Client: A tyrosine sits among charged and polar neighbors on a helical face of my target, bacterial small ribosomal subunit protein bS20. What does this surface ask of a nanobody?

The target: MDRHAQQFKRERQDKKRRERNIAAMSKLRSAVKNVLASSKQDEAEKLYKDAVSIIDKAAGKGLIKKNTAARRKSRITRHLNSLA

The starting nanobody: QVQLVESGGGSVQAGGSLRLSCVASGDVSRIKQYGWFRQAPGKEREGVAALTRVYNKTYYADSVKGRFTVSLDNAKNTVYLQMNSLKPEDTALYYCAAANIVIVDPWDPEQYQYWGQGTQVTVSA

Co-folded model of the target and the binder:
Amino acid sequence: MDRHAQQFKRERQDKKRRERNIAAMSKLRSAVKNVLASSKQDEAEKLYKDAVSIIDKAAGKGLIKKNTAARRKSRITRHLNSLA
Amino acid sequence: QVQLVESGGGSVQAGGSLRLSCVASGDVSRIKQYGWFRQAPGKEREGVAALTRVYNKTYYADSVKGRFTVSLDNAKNTVYLQMNSLKPEDTALYYCAAANIVIVDPWDPEQYQYWGQGTQVTVSA
């Protein structure tokens, strides 16, 4: 297998990974935004559960750092608790 | 208002098992967090296990990891603490606690709004 074919394959895979990461970050930002925009306790709980799952998965894959994940969860937790 | 009533305490020999129950009544639909705490004579109350009801996340103190399991039966509004491989150092008065908020530090007793009377667990050598 020649070196040029392997390098070309790697470049395609890197671009694919970059595109998936952009989509995952957009999904994460939307999940957080939806929690912060909610005002009814039942709706907020459902959105919060979804957002925590998305944040934890992103941290587990290394898409965001553990500290970033903690800060995002703290922000939506404070919002949910304010509706209590 | 929420009331918590613990049961299931007792005396066992080291290596034994006990299952504690905590029945929640009153305005239970708003509870987001449950915790199990314990207090041995002459010691401060310490967190043992916790459960965040919103997404069923469980937490355990290092001293009980792998031996204790917290769970919730939503239909019965009952929180359980399954205690296996009990040691004499587990001897304590065990309390059930609950809150209408999600608690970031599940071991902070001041964050919990409702408390049970406690049930005694005694583990003999």
């Amino acid at each position: 297998m020649d070196r040029h074919a392997q390098q070309f394959k790697r470049e395609r895979q890197d671009k694919k990974r970059r595109e998936r990461n952009i989509a995952a970050m957009s999904k994460l930002r939307s999940a957080v935004k939806n929690v912060l925009a909610s005002s009814k306790q039942d709706e907020a709980e459902k959105l919060y559960k979804d957002a925590v799952s998305i944040i934890d998965k992103a941290a587990g894959k290394g898409l965001i750092k553990k500290n970033t994940a903690a800060r995002r969860k703290s922000r939506i937790t404070r919002h949910l608790n304010s509706l209590a | 208002q929420v009331q918590l009533v613990e049961s299931g305490g007792g005396s066992v020999q080291a290596g034994g098992s006990l299952r504690l129950s905590c029945v929640a009544s009153g305005d239970v639909s708003r509870i987001k967090q449950y915790g199990w705490f314990r207090q041995a004579p002459g010691k401060e109350r310490e967190g043992v296990a916790a459960l965040t009801r919103v997404y069923n996340k469980t937490y355990y103190a290092d001293s009980v990891k792998g031996r204790f399991t917290v769970s919730l039966d939503n239909a019965k509004n009952t929180v359980y603490l399954q205690m296996n491989s009990l040691k004499p150092e587990d001897t304590a008065l065990y309390y059930c606690a609950a809150a209408n908020i999600v608690i970031v530090d599940p071991w902070d007793p001041e964050q919990y709004q409702y408390w049970g009377q406690g049930t005694q667990v005694t583990v003999s050598a």

Consultant: Every structure and outcome here is computed, and none is confirmed by experiment. Numbering runs sequentially along each chain, without an antibody scheme. That tyrosine is target Tyr48, initially met by the binder's CDR2 residues Val54 and Tyr55. CDR1 reaches target Gln41, Glu45 and Leu80, while CDR3 lies against Thr77 and Asn81. Each design is compared with its parent, the best so far.

Client: What does I101A do in CDR3?

Consultant: Predicted affinity is lower. Binder Ile101 rests against target Asn81, and with alanine the nanobody cannot be placed reliably. A lone methyl probably covers too little of that surface.

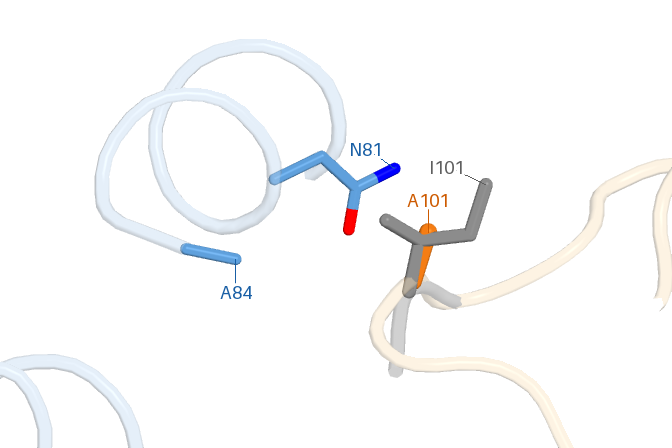
I101A near target Asn81 and Ala84, with the old side chain gray, the new one orange and target residues blue. The close-ups each come from a single predicted structure, whose polar contacts are dashed; the text follows the consensus of the predictions, so the two can differ.

Client: And I101S?

Consultant: It is predicted to be deleterious. No dependable binding geometry emerges. Serine is short and polar, so it presumably cannot replace isoleucine's hydrocarbon against target Asn81.

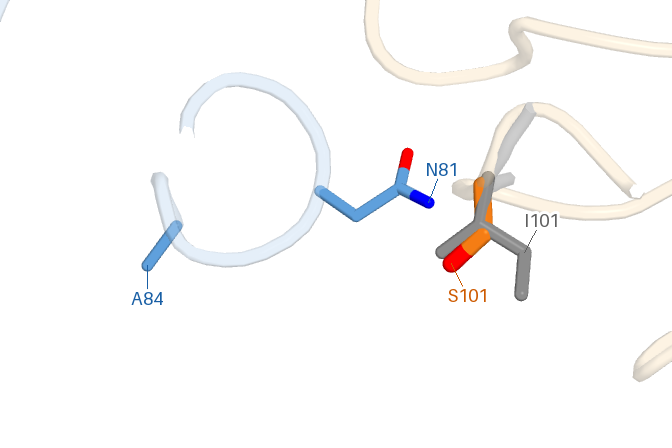
I101S beside target Asn81 and Ala84.

Client: How about a longer side chain, I101K?

Consultant: This design underperforms in silico. Lysine still touches target Asn81, so reach alone seems insufficient. A flexible, charged chain may fit less snugly than branched isoleucine, which stays.

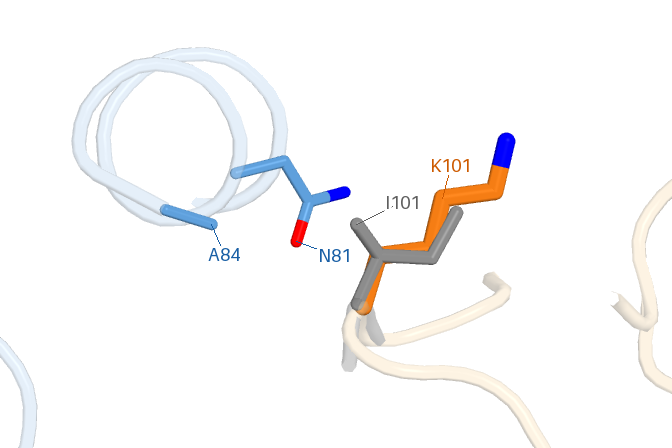
I101K with target Asn81 and Ala84.

Client: What happens next door with N100D?

Consultant: The change is computed to be unfavorable. Binder Asn100 only grazes target Ala84, yet the similarly sized, negative aspartate leaves the complex uncertain. That faint contact doesn't explain the loss.

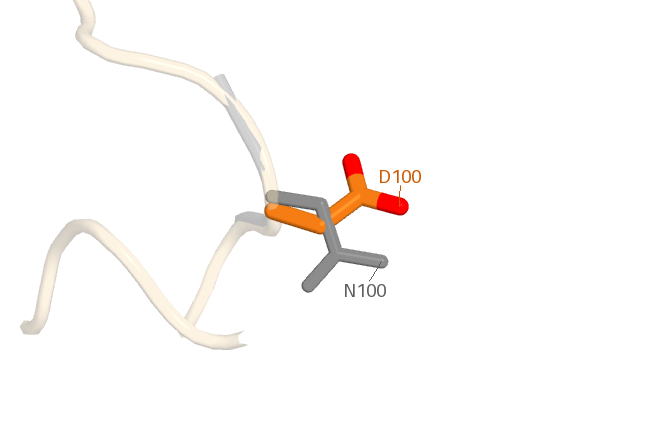
N100D, with no target residue close enough to be drawn.

Client: And Y55F/V102M, spanning CDR2 and CDR3?

Consultant: It is expected to be a weaker binder. In the parent, Tyr55 lies against target Tyr48 and Val52, while binder Val102 meets target Thr77 and makes a backbone hydrogen bond to Asn81. Removing the hydroxyl and lengthening the valine leaves no trustworthy arrangement, and either change could be responsible.

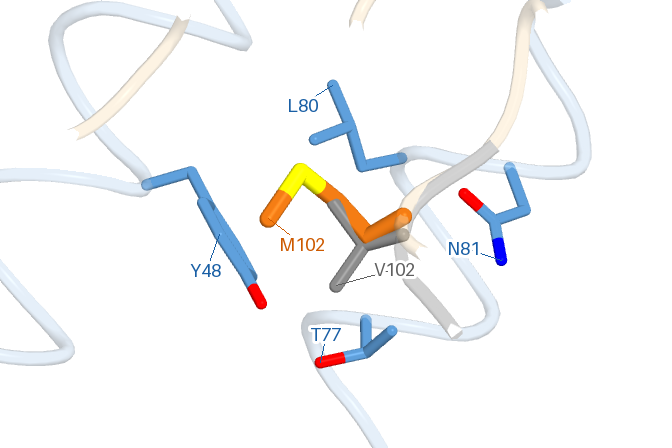
V102M among target Tyr48, Thr77, Leu80 and Asn81.

Client: What about V104E in CDR3?

Consultant: Predicted affinity is higher, and this becomes the parent. Binder Val104 just brushes target Thr77, whereas glutamate settles against both Ser74 and Thr77. Its extra length and polar tip plausibly suit these hydroxyl-bearing residues. Target Lys73 is nearby, but no salt bridge to it is predicted.

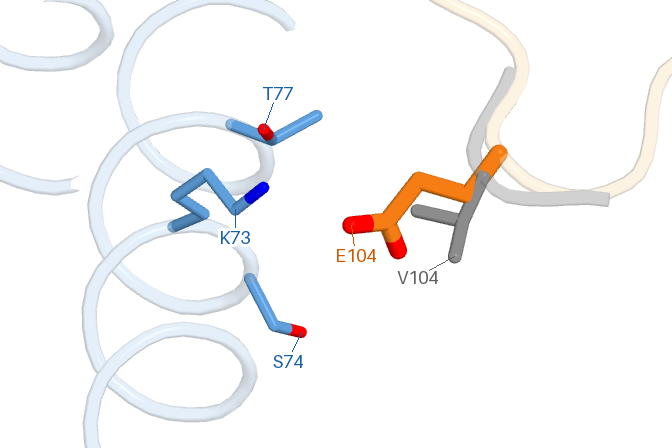
V104E near target Lys73, Ser74 and Thr77.

Client: How does E104Y compare?

Consultant: It is computed to be strongly unfavorable. Glutamate's fit against target Ser74 and Thr77 gives way to an unresolved interface. The bulky ring may fit poorly, or the lost charge may matter.

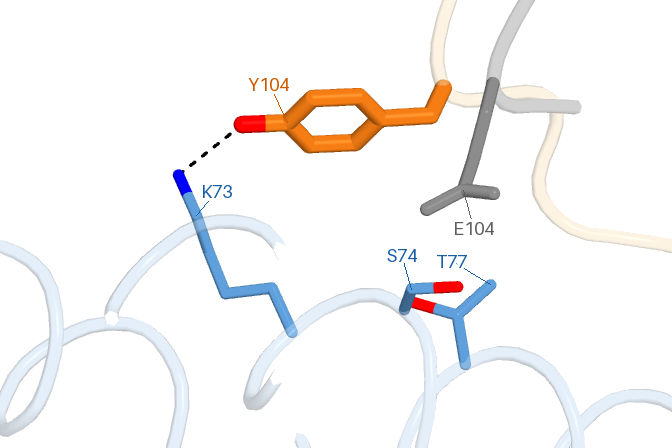
E104Y beside target Lys73, Ser74 and Thr77.

Client: What does V102G do?

Consultant: Predicted affinity is far lower, with no convincing placement of the binder. Glycine removes the side chain that meets target Thr77. It could in principle keep the backbone hydrogen bond to target Asn81, but its flexibility probably loosens that stretch of CDR3.

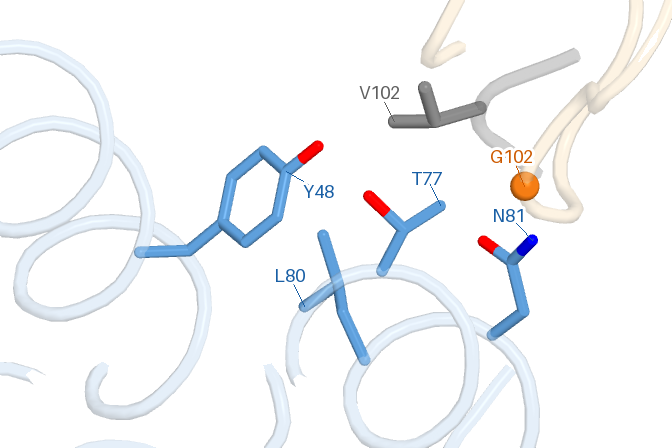
V102G laid onto the parent's pose, with target Tyr48, Thr77, Leu80 and Asn81.

Client: And V54Y/E104T?

Consultant: The pair underperforms by a wide margin in silico. The parent's Val54 nestles among target Glu45, Tyr48 and Lys49, where tyrosine might be crowded, and threonine may fall short of glutamate's contacts with target Ser74 and Thr77. The new complex is too uncertain to confirm either idea.

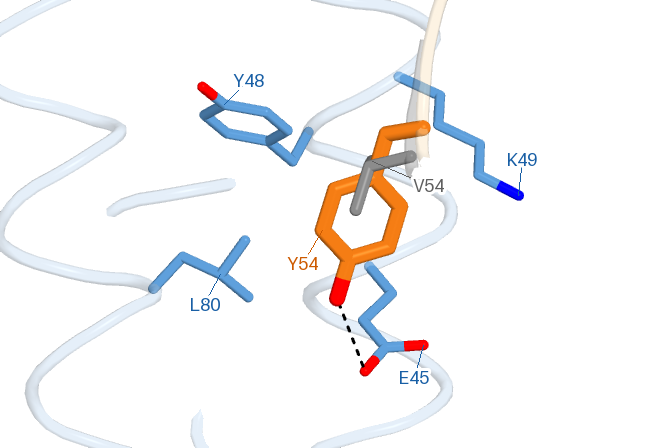
V54Y among target Glu45, Tyr48, Lys49 and Leu80.

Client: What comes of R53F/E104N?

Consultant: This is expected to be a much weaker binder. Arg53 in CDR2 forms a salt bridge with target Glu45, which phenylalanine cannot do, and asparagine shortens and neutralizes the side chain facing target Ser74 and Thr77. No clear binding mode remains, and the two effects cannot be separated.

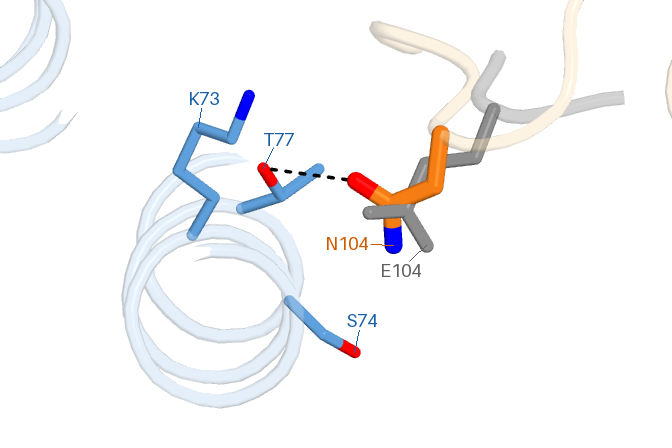
E104N near target Lys73, Ser74 and Thr77.

Client: How does Y55R fare?

Consultant: It is predicted to be deleterious. Arginine keeps tyrosine's contacts with target Tyr48 and Val52 and adds a salt bridge to Asp56. Binder Lys32 also gains a hydrogen bond to target Gln41 and a salt bridge to Glu45, although binder Glu104 loses target Ser74. Added polar bonds guarantee nothing, and a charge beside this nonpolar patch may cost more than they return.

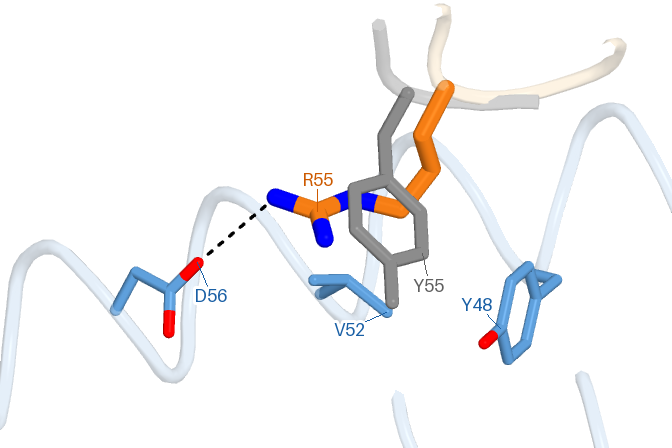
Y55R with target Tyr48, Val52 and Asp56.

Client: What about I101N/E104S, both in CDR3?

Consultant: Predicted affinity is much lower. The parent's contacts with target Asn81, Ser74 and Thr77 have no reliable counterpart here. Losing both hydrocarbon at binder position 101 and reach at 104 is a plausible cause, with neither share known.

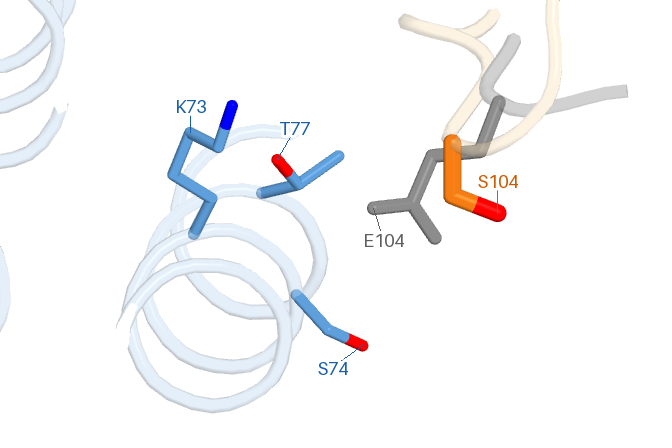
E104S beside target Lys73, Ser74 and Thr77.

Client: And R53N/I101L?

Consultant: Together they are computed to be unfavorable. Leucine preserves the contact with target Asn81, but binder Asn53 makes no lasting contact where arginine pairs with target Glu45. The missing salt bridge is a reasonable suspect, though leucine's different shape could contribute.

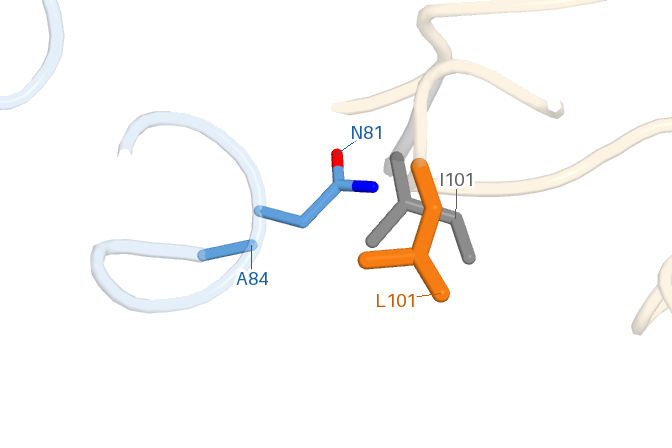
I101L near target Asn81 and Ala84.

Client: What is the effect of E104D?

Consultant: Aspartate underperforms glutamate in silico. It has the same charge but is one methylene shorter, and it no longer holds against target Ser74 or Thr77. That suggests length matters here, and the parent keeps Glu104.

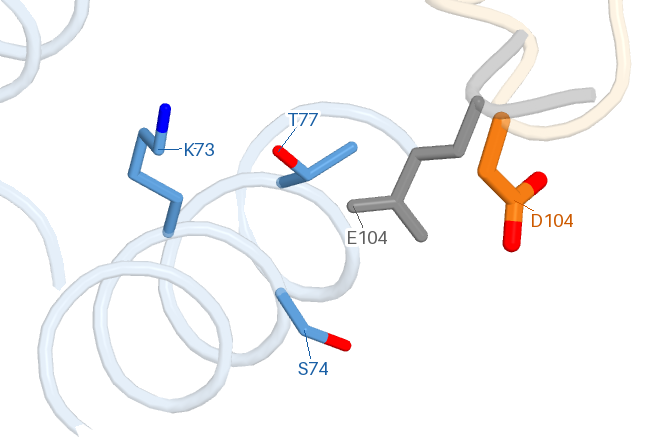
E104D with target Lys73, Ser74 and Thr77.

Client: How about K32H in CDR1?

Consultant: Predicted affinity is lower. In this parent, Lys32 leans on target Leu80. Histidine retains that contact, lies against target Glu45 and hydrogen bonds to Gln41 and Glu45, while binder Val54 loses its touch on Glu45. CDR2 may be disturbed, but the contacts give no clear explanation.

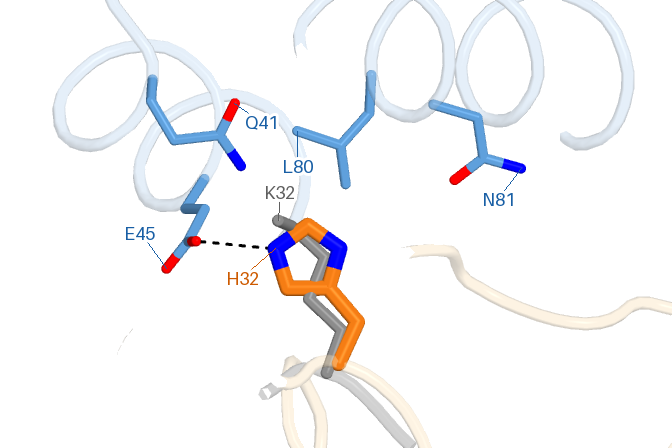
K32H among target Gln41, Glu45, Leu80 and Asn81.

Client: What does Y55L do?

Consultant: It is predicted to be beneficial, so Leu55 joins Glu104 in the parent. Leucine keeps the contacts with target Tyr48 and Val52 and adds Lys49, while binder Lys32 gains packing and a salt bridge with target Glu45. A compact, nonpolar side chain probably sits better on this patch than tyrosine or arginine, perhaps using the hydrocarbon stem of Lys49.

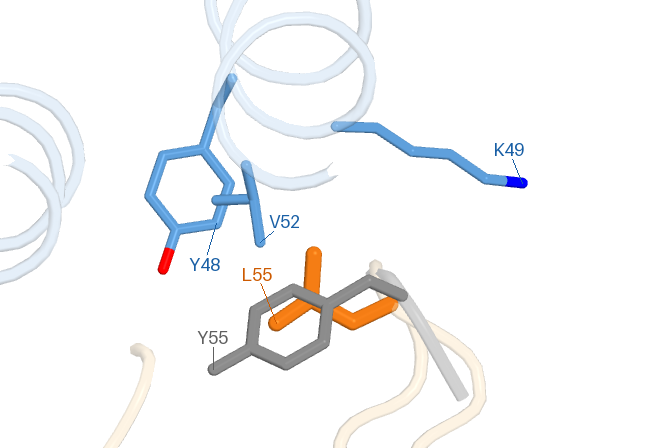
Y55L beside target Tyr48, Lys49 and Val52.

Client: And T52I/V102I, in CDR2 and CDR3?

Consultant: This design outperforms the parent in silico, and both changes are kept. Binder Ile102 retains valine's contact with target Thr77 and the backbone hydrogen bond to Asn81, and now reaches Tyr48. Binder position 52 has no consistent target contact before or after. Elsewhere, binder Val54 picks up target Lys49, while binder Glu104 leaves Ser74 and Thr77. The extra carbon at 102 may fill a gap, but an indirect contribution from binder Ile52 cannot be excluded.

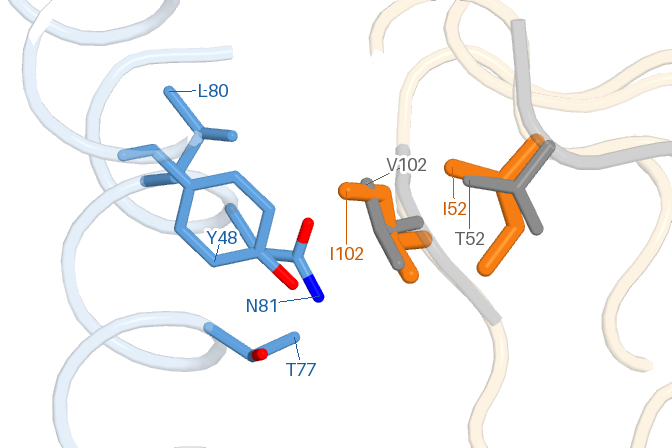
T52I/V102I with target Tyr48, Thr77, Leu80 and Asn81.

Client: Which design comes out best overall?

Consultant: The one carrying T52I/Y55L/V102I/V104E. Its predicted affinity is far higher than the starting nanobody's, and its interface is modelled with confidence.

Its sequence: QVQLVESGGGSVQAGGSLRLSCVASGDVSRIKQYGWFRQAPGKEREGVAALIRVLNKTYYADSVKGRFTVSLDNAKNTVYLQMNSLKPEDTALYYCAAANIIIEDPWDPEQYQYWGQGTQVTVSA

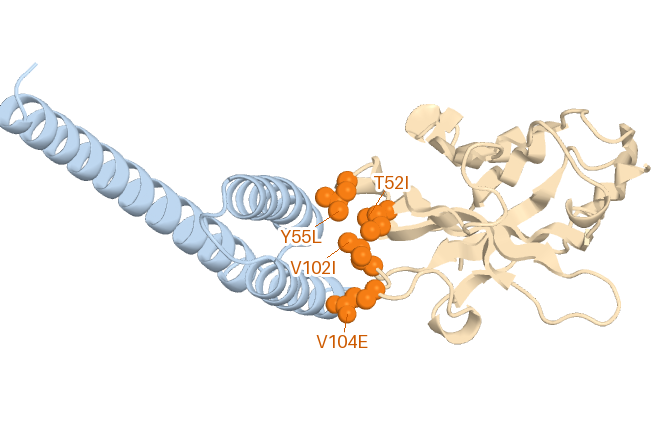
The whole final complex, with the target pale blue, the binder pale orange and the side chains that differ from the start as orange spheres.

Client: So what does this target want from a binder?

Consultant: The predictions favor branched, nonpolar side chains around target Tyr48. Binder Val54, Leu55 and Ile102 all touch it, and between them cover target Glu45, Lys49, Val52 and Thr77. Target Asn81 is held by binder Ile101 and a backbone hydrogen bond from position 102.

Alongside that patch, they favor positive partners for target Glu45, supplied by binder Arg53 and Lys32, the latter also meeting target Gln41 and Leu80. Glutamate is the preferred residue among those tried at binder position 104, although its contacts are absent from the final complex, leaving its role there uncertain. Binder Lys57 sits near target Lys73, a possible repulsion that no change tests.

On the binder, the predictions argue against small or charged residues at 101, glycine at 102, arginine at 55, histidine at 32, aspartate at 100, and tyrosine or aspartate at 104. Overall, they favor a close nonpolar fit over simply adding hydrogen bonds and salt bridges.